# Shaping a minibinder for a Lactobacillus iners DUF4258 protein

The target is a DUF4258 domain-containing protein from Lactobacillus iners. Its site combines strands bearing hydrophobic and hydroxyl side chains with neighbouring helices and loops, and is rich in arginine and lysine.

Target sequence: MFVKTAHAKIRQSQRNISNIDIEKALRNPIHKESIITDELGRKSQKIIGDFTTVVINPDTMEVITTYPTKKSKRQRYLKWR

The binder has 70 residues and meets the site mainly through helix 2, the loop before it, and helix 4.

Starting sequence: MTPEQRAEYERIAREAAVATELQDAYDLGQELDLLVDRVSPETAERMRATLRRLFAARRRSPVFDEFLPQ

Predicted structure:
Amino acid sequence: MFVKTAHAKIRQSQRNISNIDIEKALRNPIHKESIITDELGRKSQKIIGDFTTVVINPDTMEVITTYPTKKSKRQRYLKWR
Amino acid sequence: MTPEQRAEYERIAREAAVATELQDAYDLGQELDLLVDRVSPETAERMRATLRRLFAARRRSPVFDEFLPQ
Repeated sequence: MFVKTAHAKIRQSQRNISNIDIEKALRNPIHKESIITDELGRKSQKIIGDFTTVVINPDTMEVITTYPTKKSKRQRYLKWR
Repeated sequence: MTPEQRAEYERIAREAAVATELQDAYDLGQELDLLVDRVSPETAERMRATLRRLFAARRRSPVFDEFLPQ
């Protein structure tokens, strides 16, 4: 399924986001932002679901952090809107 | 802007000044987004403009760009 960092587990708990919420976002994203590579070579990618946004390392598929999808982002990226 | 909102803004700014991890940049960016949605559009623009000026030298880092995207 997916592996989470300790940071992501903490944010999940703080933000009341379930593993099912994360899974839905990863399986059926409304948008995937471009992969970012930082100055240390670390990669990350924001995966935006209907209600949950998940940030992953695309090389390892590790979930780095998670938070609720902003309402304006949801409206912007809905395919049929 | 309430005293609580000002304190939160100042905390976000202080943490952003020392942030080096991608997860922190993403988290602080989301926290700033949620904060500015709760103030007037004029106040939100001033808050963002102030941070952009304060952190102008850092804008070339991908980590910082997640905190203050253009």

Every structure and binding outcome here comes from prediction, and none has been measured. Each round is compared with the parent sequence, meaning the best design up to that point.

## Round 1: Glu66→Ser

Q: Is Glu66→Ser likely to gain or lose affinity for the target?

A: It is predicted to gain affinity. In binder helix 4, Glu66 forms a salt bridge with target Lys46 but also lies near the negatively charged target Glu33. Serine makes no lasting contact, so relief of that repulsion may outweigh the lost bridge. Ser66 is carried forward.

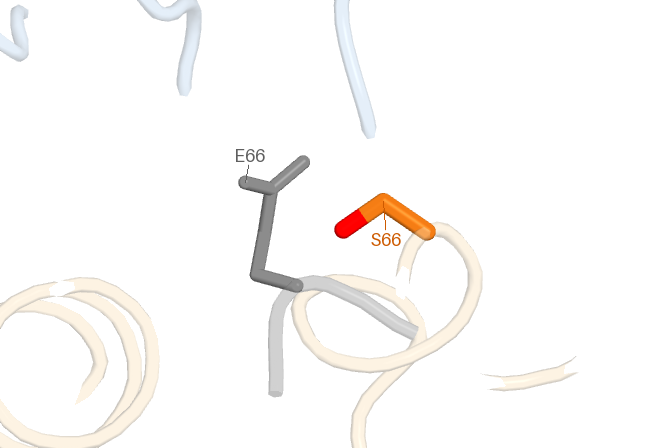
Glu66→Ser, with the old side chain gray and the new one orange; target residues, blue in close-ups, are too distant to appear here. In every panel, a dashed line is a polar contact in that particular model; the text goes by what most predictions agree on, which may be fewer bonds.

## Round 2: Glu21→Phe and Tyr26→Phe

Q: Is binding worse or better with Glu21→Phe and Tyr26→Phe together?

A: Predicted binding is far worse. In the parent sequence, loop residue Glu21 grazes target Arg42, while Tyr26 in helix 2 hydrogen-bonds to target Ser44 and rests against Ser44, Lys46 and Val55. The variant, lacking both a charge and a hydroxyl, cannot be placed reliably. This round cannot separate the two effects, and neither substitution is kept.

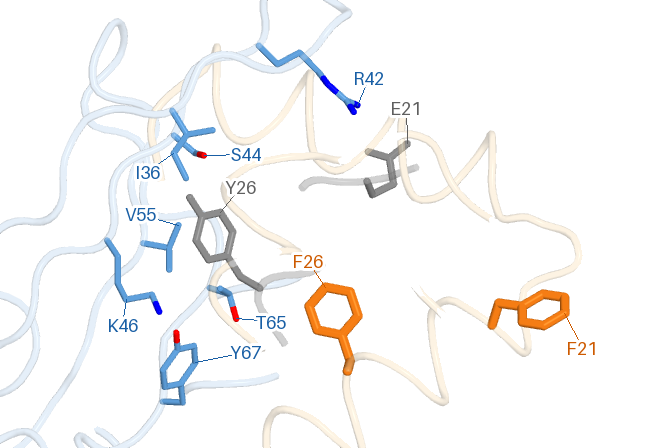
Glu21→Phe and Tyr26→Phe overlaid on the parent pose, with target residues including Arg42, Ser44, Lys46 and Val55.

## Round 3: Asp37→Ala

Q: Is Asp37→Ala favourable or unfavourable for binding?

A: It is predicted to be strongly unfavourable. Asp37 in binder helix 2 forms a salt bridge with Lys70 in a target loop. With alanine, no convincing complex emerges, suggesting that this charge pair helps anchor the helix. Asp37 stays.

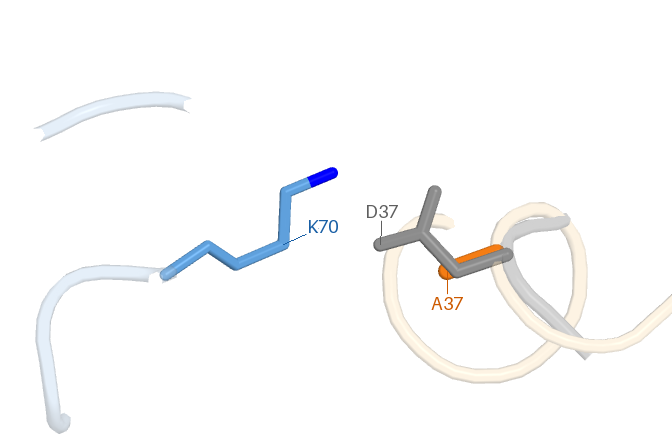
Asp37→Ala overlaid on the parent pose, beside target Lys70.

## Round 4: Gln30→Asn and Glu31→Asp

Q: Is affinity likely to rise or fall with Gln30→Asn and Glu31→Asp?

A: It is expected to rise. Both helix 2 side chains shorten by one carbon while keeping their functional groups. Asn30 lies against target Tyr67, as glutamine does, and Asp31 just reaches target Arg15, whereas Glu31 has no consistent partner. The shorter pair may fit this surface better, though neither can be credited alone. Both join the parent sequence.

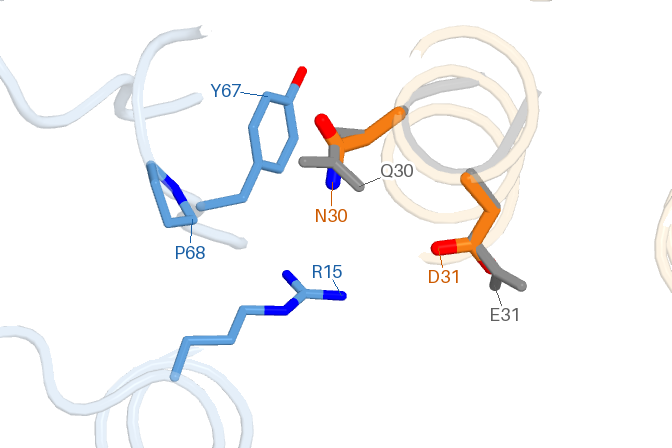
Gln30→Asn and Glu31→Asp with target Arg15, Tyr67 and Pro68.

## Round 5: Thr20→Glu

Q: Does Thr20→Glu make binding worse or better?

A: Far worse, by prediction. Binder loop residue Thr20 makes a backbone hydrogen bond to target Arg42, and the glutamate variant has no dependable placement. Glutamate has the same backbone groups, so the contacts do not explain the loss. Thr20 is retained.

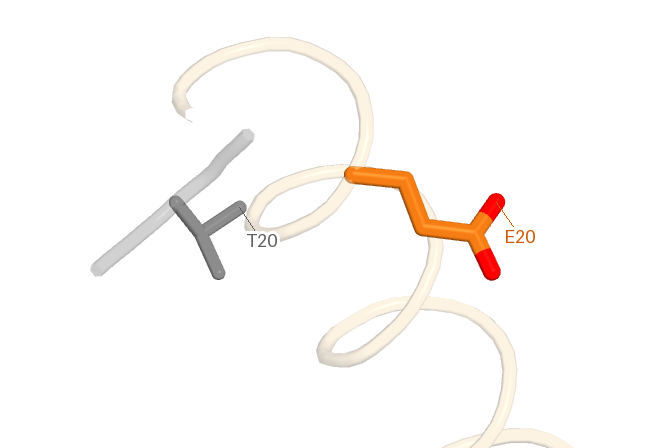
Thr20→Glu overlaid on the parent pose, with no target residue near enough to draw.

## Round 6: Asp33→Trp

Q: Does Asp33→Trp favour or disfavour binding?

A: It is computed to disfavour binding. Asp33 in binder helix 2 lightly contacts target Lys70 and Lys73. Tryptophan leans on Lys70 and adds a backbone hydrogen bond to it, while binder Asp37 loses its packing there. Near these lysines, a negative charge may be worth more than added bulk. Asp33 stays.

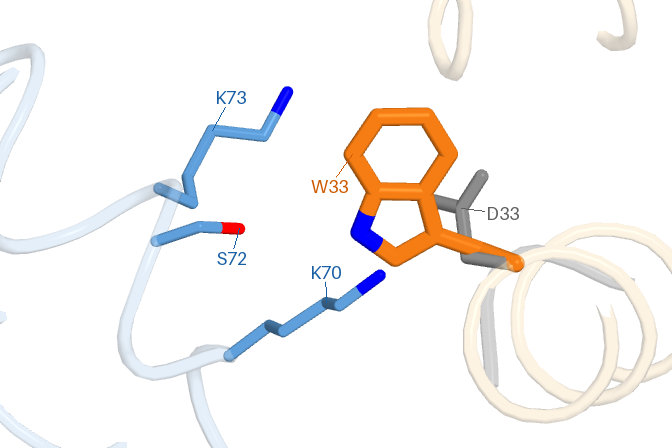
Asp33→Trp with target Lys70, Ser72 and Lys73.

## Round 7: Tyr26→Phe

Q: Is Tyr26→Phe alone likely to gain or lose affinity?

A: It is predicted to lose affinity. The ring still sits against target Ser44, Lys46 and Val55, but the hydrogen bond to Ser44 disappears, which points to a useful role for the hydroxyl. The loss is milder than in round 2, implying that Glu21→Phe adds harm in that pairing. Tyr26 remains.

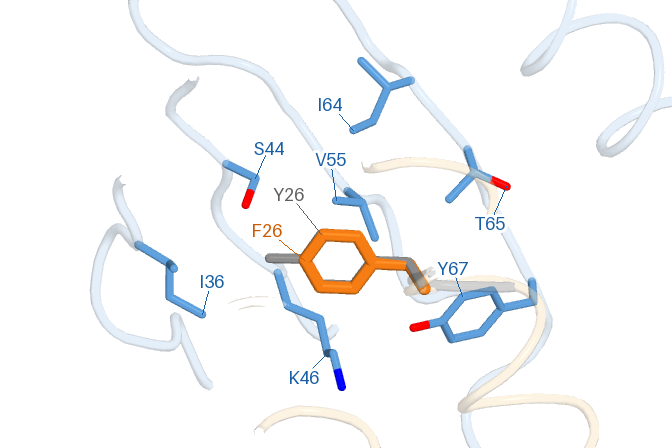
Tyr26→Phe among target residues including Ser44, Lys46 and Val55.

## Round 8: Asp27→Ala

Q: Is binding worse or better with Asp27→Ala?

A: Modelled binding is far worse. Asp27 in binder helix 2 hydrogen-bonds to target His7 and Thr65, lies against Arg11, and forms salt bridges with Arg11 and Arg15. Alanine leaves the binding mode uncertain, probably because a methyl group cannot sustain this polar network. Asp27 is kept.

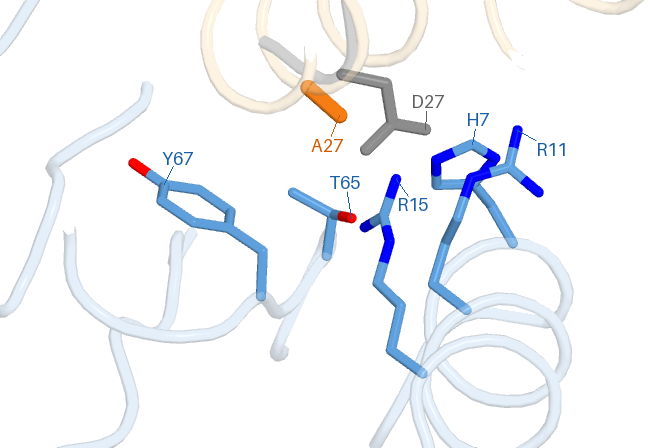
Asp27→Ala with target His7, Arg11, Arg15, Thr65 and Tyr67.

## Round 9: Tyr26→Leu

Q: Is Tyr26→Leu favourable or unfavourable for binding?

A: The prediction is strongly unfavourable. Leucine removes both the hydroxyl that bonds to target Ser44 and the ring that lies across the target strands, and no reliable arrangement results. Since phenylalanine costs less, the aromatic ring appears to matter in itself. The parent sequence is unchanged.

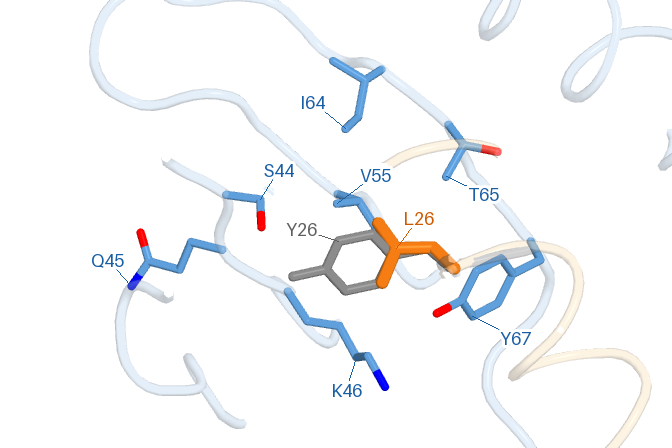
Tyr26→Leu overlaid on the parent pose, with target residues including Ser44, Lys46 and Val55.

## Round 10: Asp24→Ser and Asp33→Tyr

Q: Are Asp24→Ser and Asp33→Tyr likely to raise or lower affinity?

A: They are expected to lower it greatly. In binder helix 2, Asp24 brushes target His7, and Asp33 skims target Lys70 and Lys73. The variant has no well-defined position on the target. Losing two negative charges near a basic site is a plausible cause, but each one's share is unknown. Neither substitution is kept.

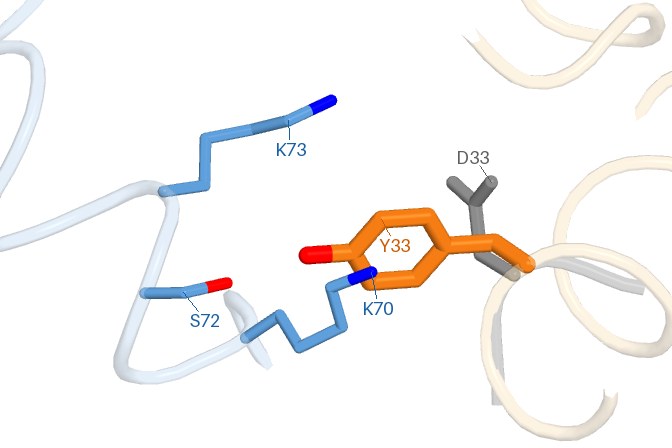
Asp33→Tyr overlaid on the parent pose, with target Lys70, Ser72 and Lys73.

## Round 11: Asp27→Leu and Phe67→Trp

Q: Is binding worse or better with Asp27→Leu and Phe67→Trp?

A: Computed binding is far worse. Leucine cannot reproduce the polar bonds from binder Asp27 to target His7, Thr65, Arg11 and Arg15. Phe67 in binder helix 4 has only marginal contact with target Lys46, and the variant complex is too uncertain to show what tryptophan does. Round 8 suggests that losing Asp27 could be enough, although Trp67 is untested alone. Both are set aside.

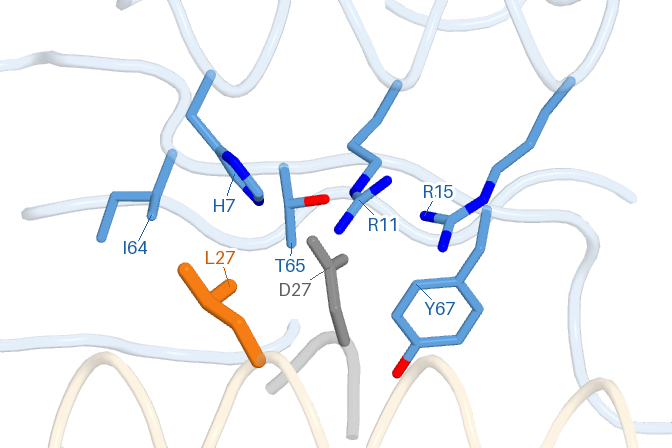
Asp27→Leu with target residues including His7, Arg11, Arg15 and Thr65.

## Round 12: Leu22→Tyr

Q: Does Leu22→Tyr favour or disfavour binding?

A: Neither; it looks neutral in the prediction. Early in binder helix 2, Leu22 rests against target Asp38 and Arg42. Tyrosine keeps Arg42, exchanges Asp38 for target Ser44 and Ile64, and hydrogen-bonds to target Asn57. Binder Tyr26 also gains contact with Ile64. The contacts do not reveal why these additions bring no clear benefit, and Leu22 stays.

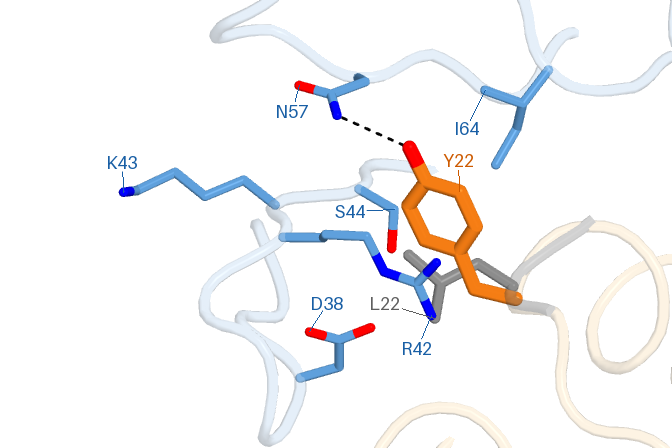
Leu22→Tyr with target residues including Asp38, Arg42, Ser44, Asn57 and Ile64.

## Round 13: Asn30→Val

Q: Is Asn30→Val likely to gain or lose affinity?

A: A large loss is predicted. Binder Asn30 sits against target Tyr67, whereas the valine variant finds no trustworthy fit. Glutamine and asparagine are both accommodated here, so the position may prefer an amide or be poorly suited to branching so near the backbone. Asn30 remains.

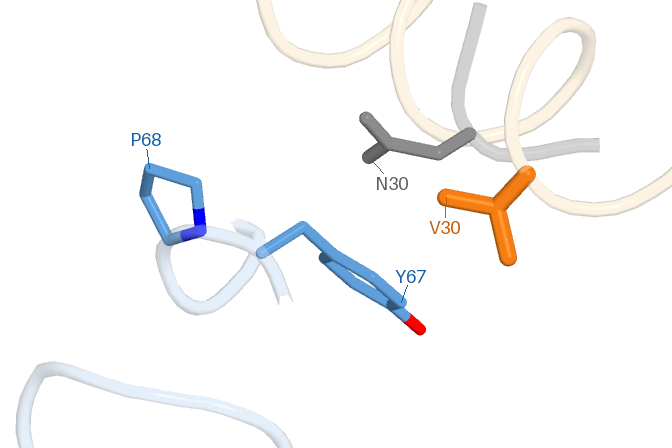
Asn30→Val with target Tyr67 and Pro68.

## Round 14: Thr20→Pro

Q: Does Thr20→Pro make binding worse or better?

A: It is expected to make binding far worse. Binder Thr20 has its backbone hydrogen bond to target Arg42, but with proline the complex is unresolved. Since glutamate also fares badly, threonine may support a loop shape that neither replacement preserves. Thr20 stays.

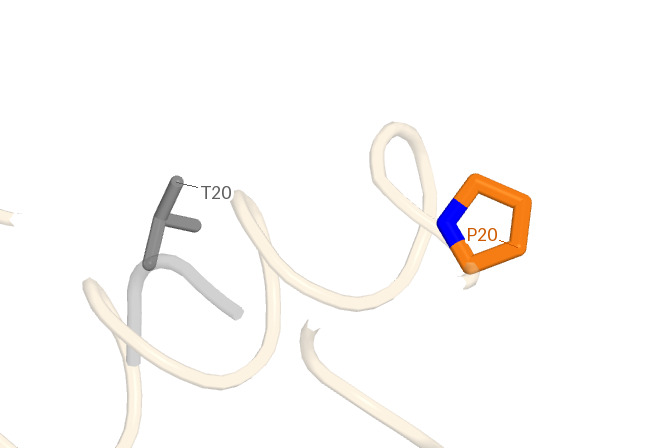
Thr20→Pro overlaid on the parent pose, with no target residue within drawing distance.

## Round 15: Leu22→Trp

Q: Is Leu22→Trp favourable or unfavourable for binding?

A: It is modelled as strongly unfavourable. Binder Leu22 fits against target Asp38 and Arg42, while the tryptophan variant cannot be positioned with confidence. Tyrosine is tolerated, so the likely difficulty is the size or shape of the double ring. Leu22 is retained.

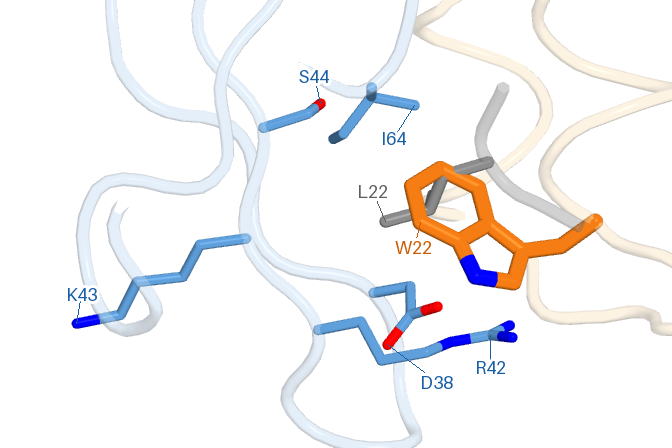
Leu22→Trp with target Asp38, Arg42, Lys43, Ser44 and Ile64.

## Round 16: Arg60→Phe

Q: Is affinity likely to rise or fall with Arg60→Phe?

A: It is predicted to rise greatly. Arg60 in binder helix 4 grazes target Glu39, and phenylalanine instead makes slight contact with target Arg42. Elsewhere, binder Arg59 settles against Glu39, and binder Ser66 gains hydrogen bonding to target Lys46, including through the backbone. Packing is lost between binder Asp37 and target Lys70, and between binder Pro62 and target Asp38.

Phe60 touches too little to explain the gain directly. It may adjust how helix 4 sits, or remove unwelcome positive charge near Arg42. It joins the parent sequence.

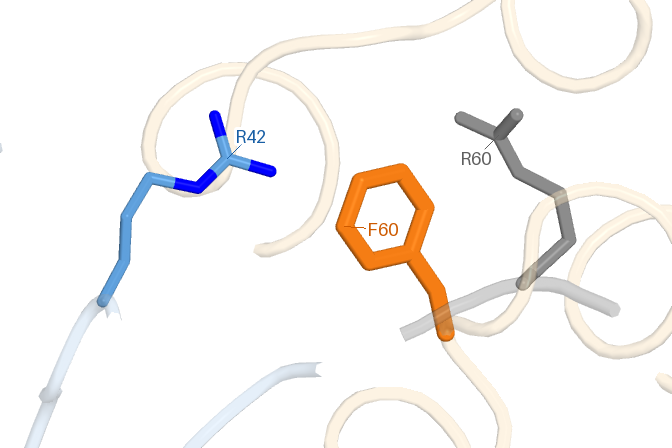
Arg60→Phe beside target Arg42, with the earlier binder overlaid on the variant pose.

## Round 17: Gln23→Asn and Asp27→Tyr

Q: Is binding worse or better with Gln23→Asn and Asp27→Tyr?

A: Predicted binding is far worse. Gln23 in binder helix 2 lies against target His7 and Ile64, while Asn23 holds no stable contact. The binder adopts a different pose, with Tyr27 along target Tyr67, Pro68, Thr69 and Lys70, hydrogen-bonded to the Pro68 backbone. Loss of the Asp27 network probably contributes, but the substitutions are not separated. Neither is kept.

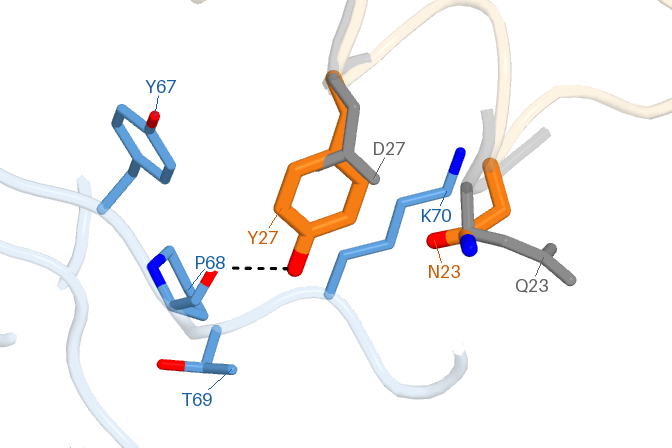
Gln23→Asn and Asp27→Tyr with target Tyr67, Pro68, Thr69 and Lys70, the earlier binder overlaid on the variant pose.

## The best design

The design from round 16 ranks highest, combining Gln30→Asn, Glu31→Asp, Arg60→Phe and Glu66→Ser. Its predicted binding is far better than that of the start, and its interface is modelled with confidence.

Final sequence: MTPEQRAEYERIAREAAVATELQDAYDLGNDLDLLVDRVSPETAERMRATLRRLFAARRFSPVFDSFLPQ

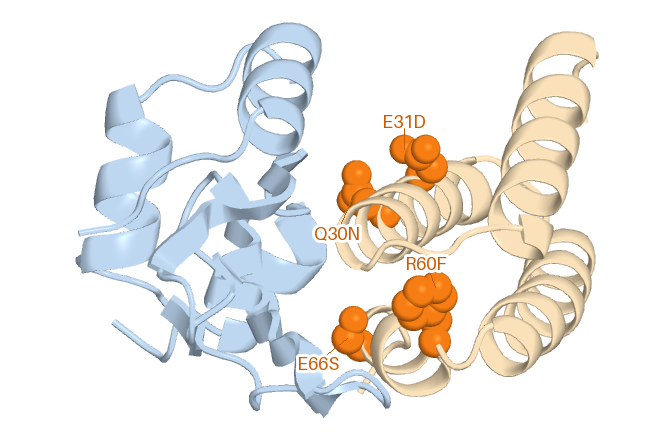
The final complex, with the target pale blue, the binder pale orange and side chains that differ from the start as orange spheres.

## What this target wants from a binder

The predictions favour an interface carried by binder helix 2. Position 27 calls for aspartate to engage target His7, Thr65, Arg11 and Arg15. Position 26 does best with tyrosine, offering a ring to the target strands and a hydroxyl to Ser44. Acidic side chains suit the basic surface nearby: in the final model, binder Asp31 pairs with target Arg15, and binder Asp33 and Asp37 with target Lys70.

Around this core, the favoured binder keeps Thr20, Glu21 and Gln23, with leucine or tyrosine at 22 and an amide at 30. In helix 4, the predictions prefer phenylalanine to arginine at 60 and serine to glutamate at 66, both possibly easing like-charge repulsion.

They argue against removing the acids at binder positions 27, 33 or 37, replacing Thr20 or Tyr26, or placing tryptophan at 22 or valine at 30. Bulkier side chains can add contacts without improving predicted affinity, so matching charge and preserving the polar network come first.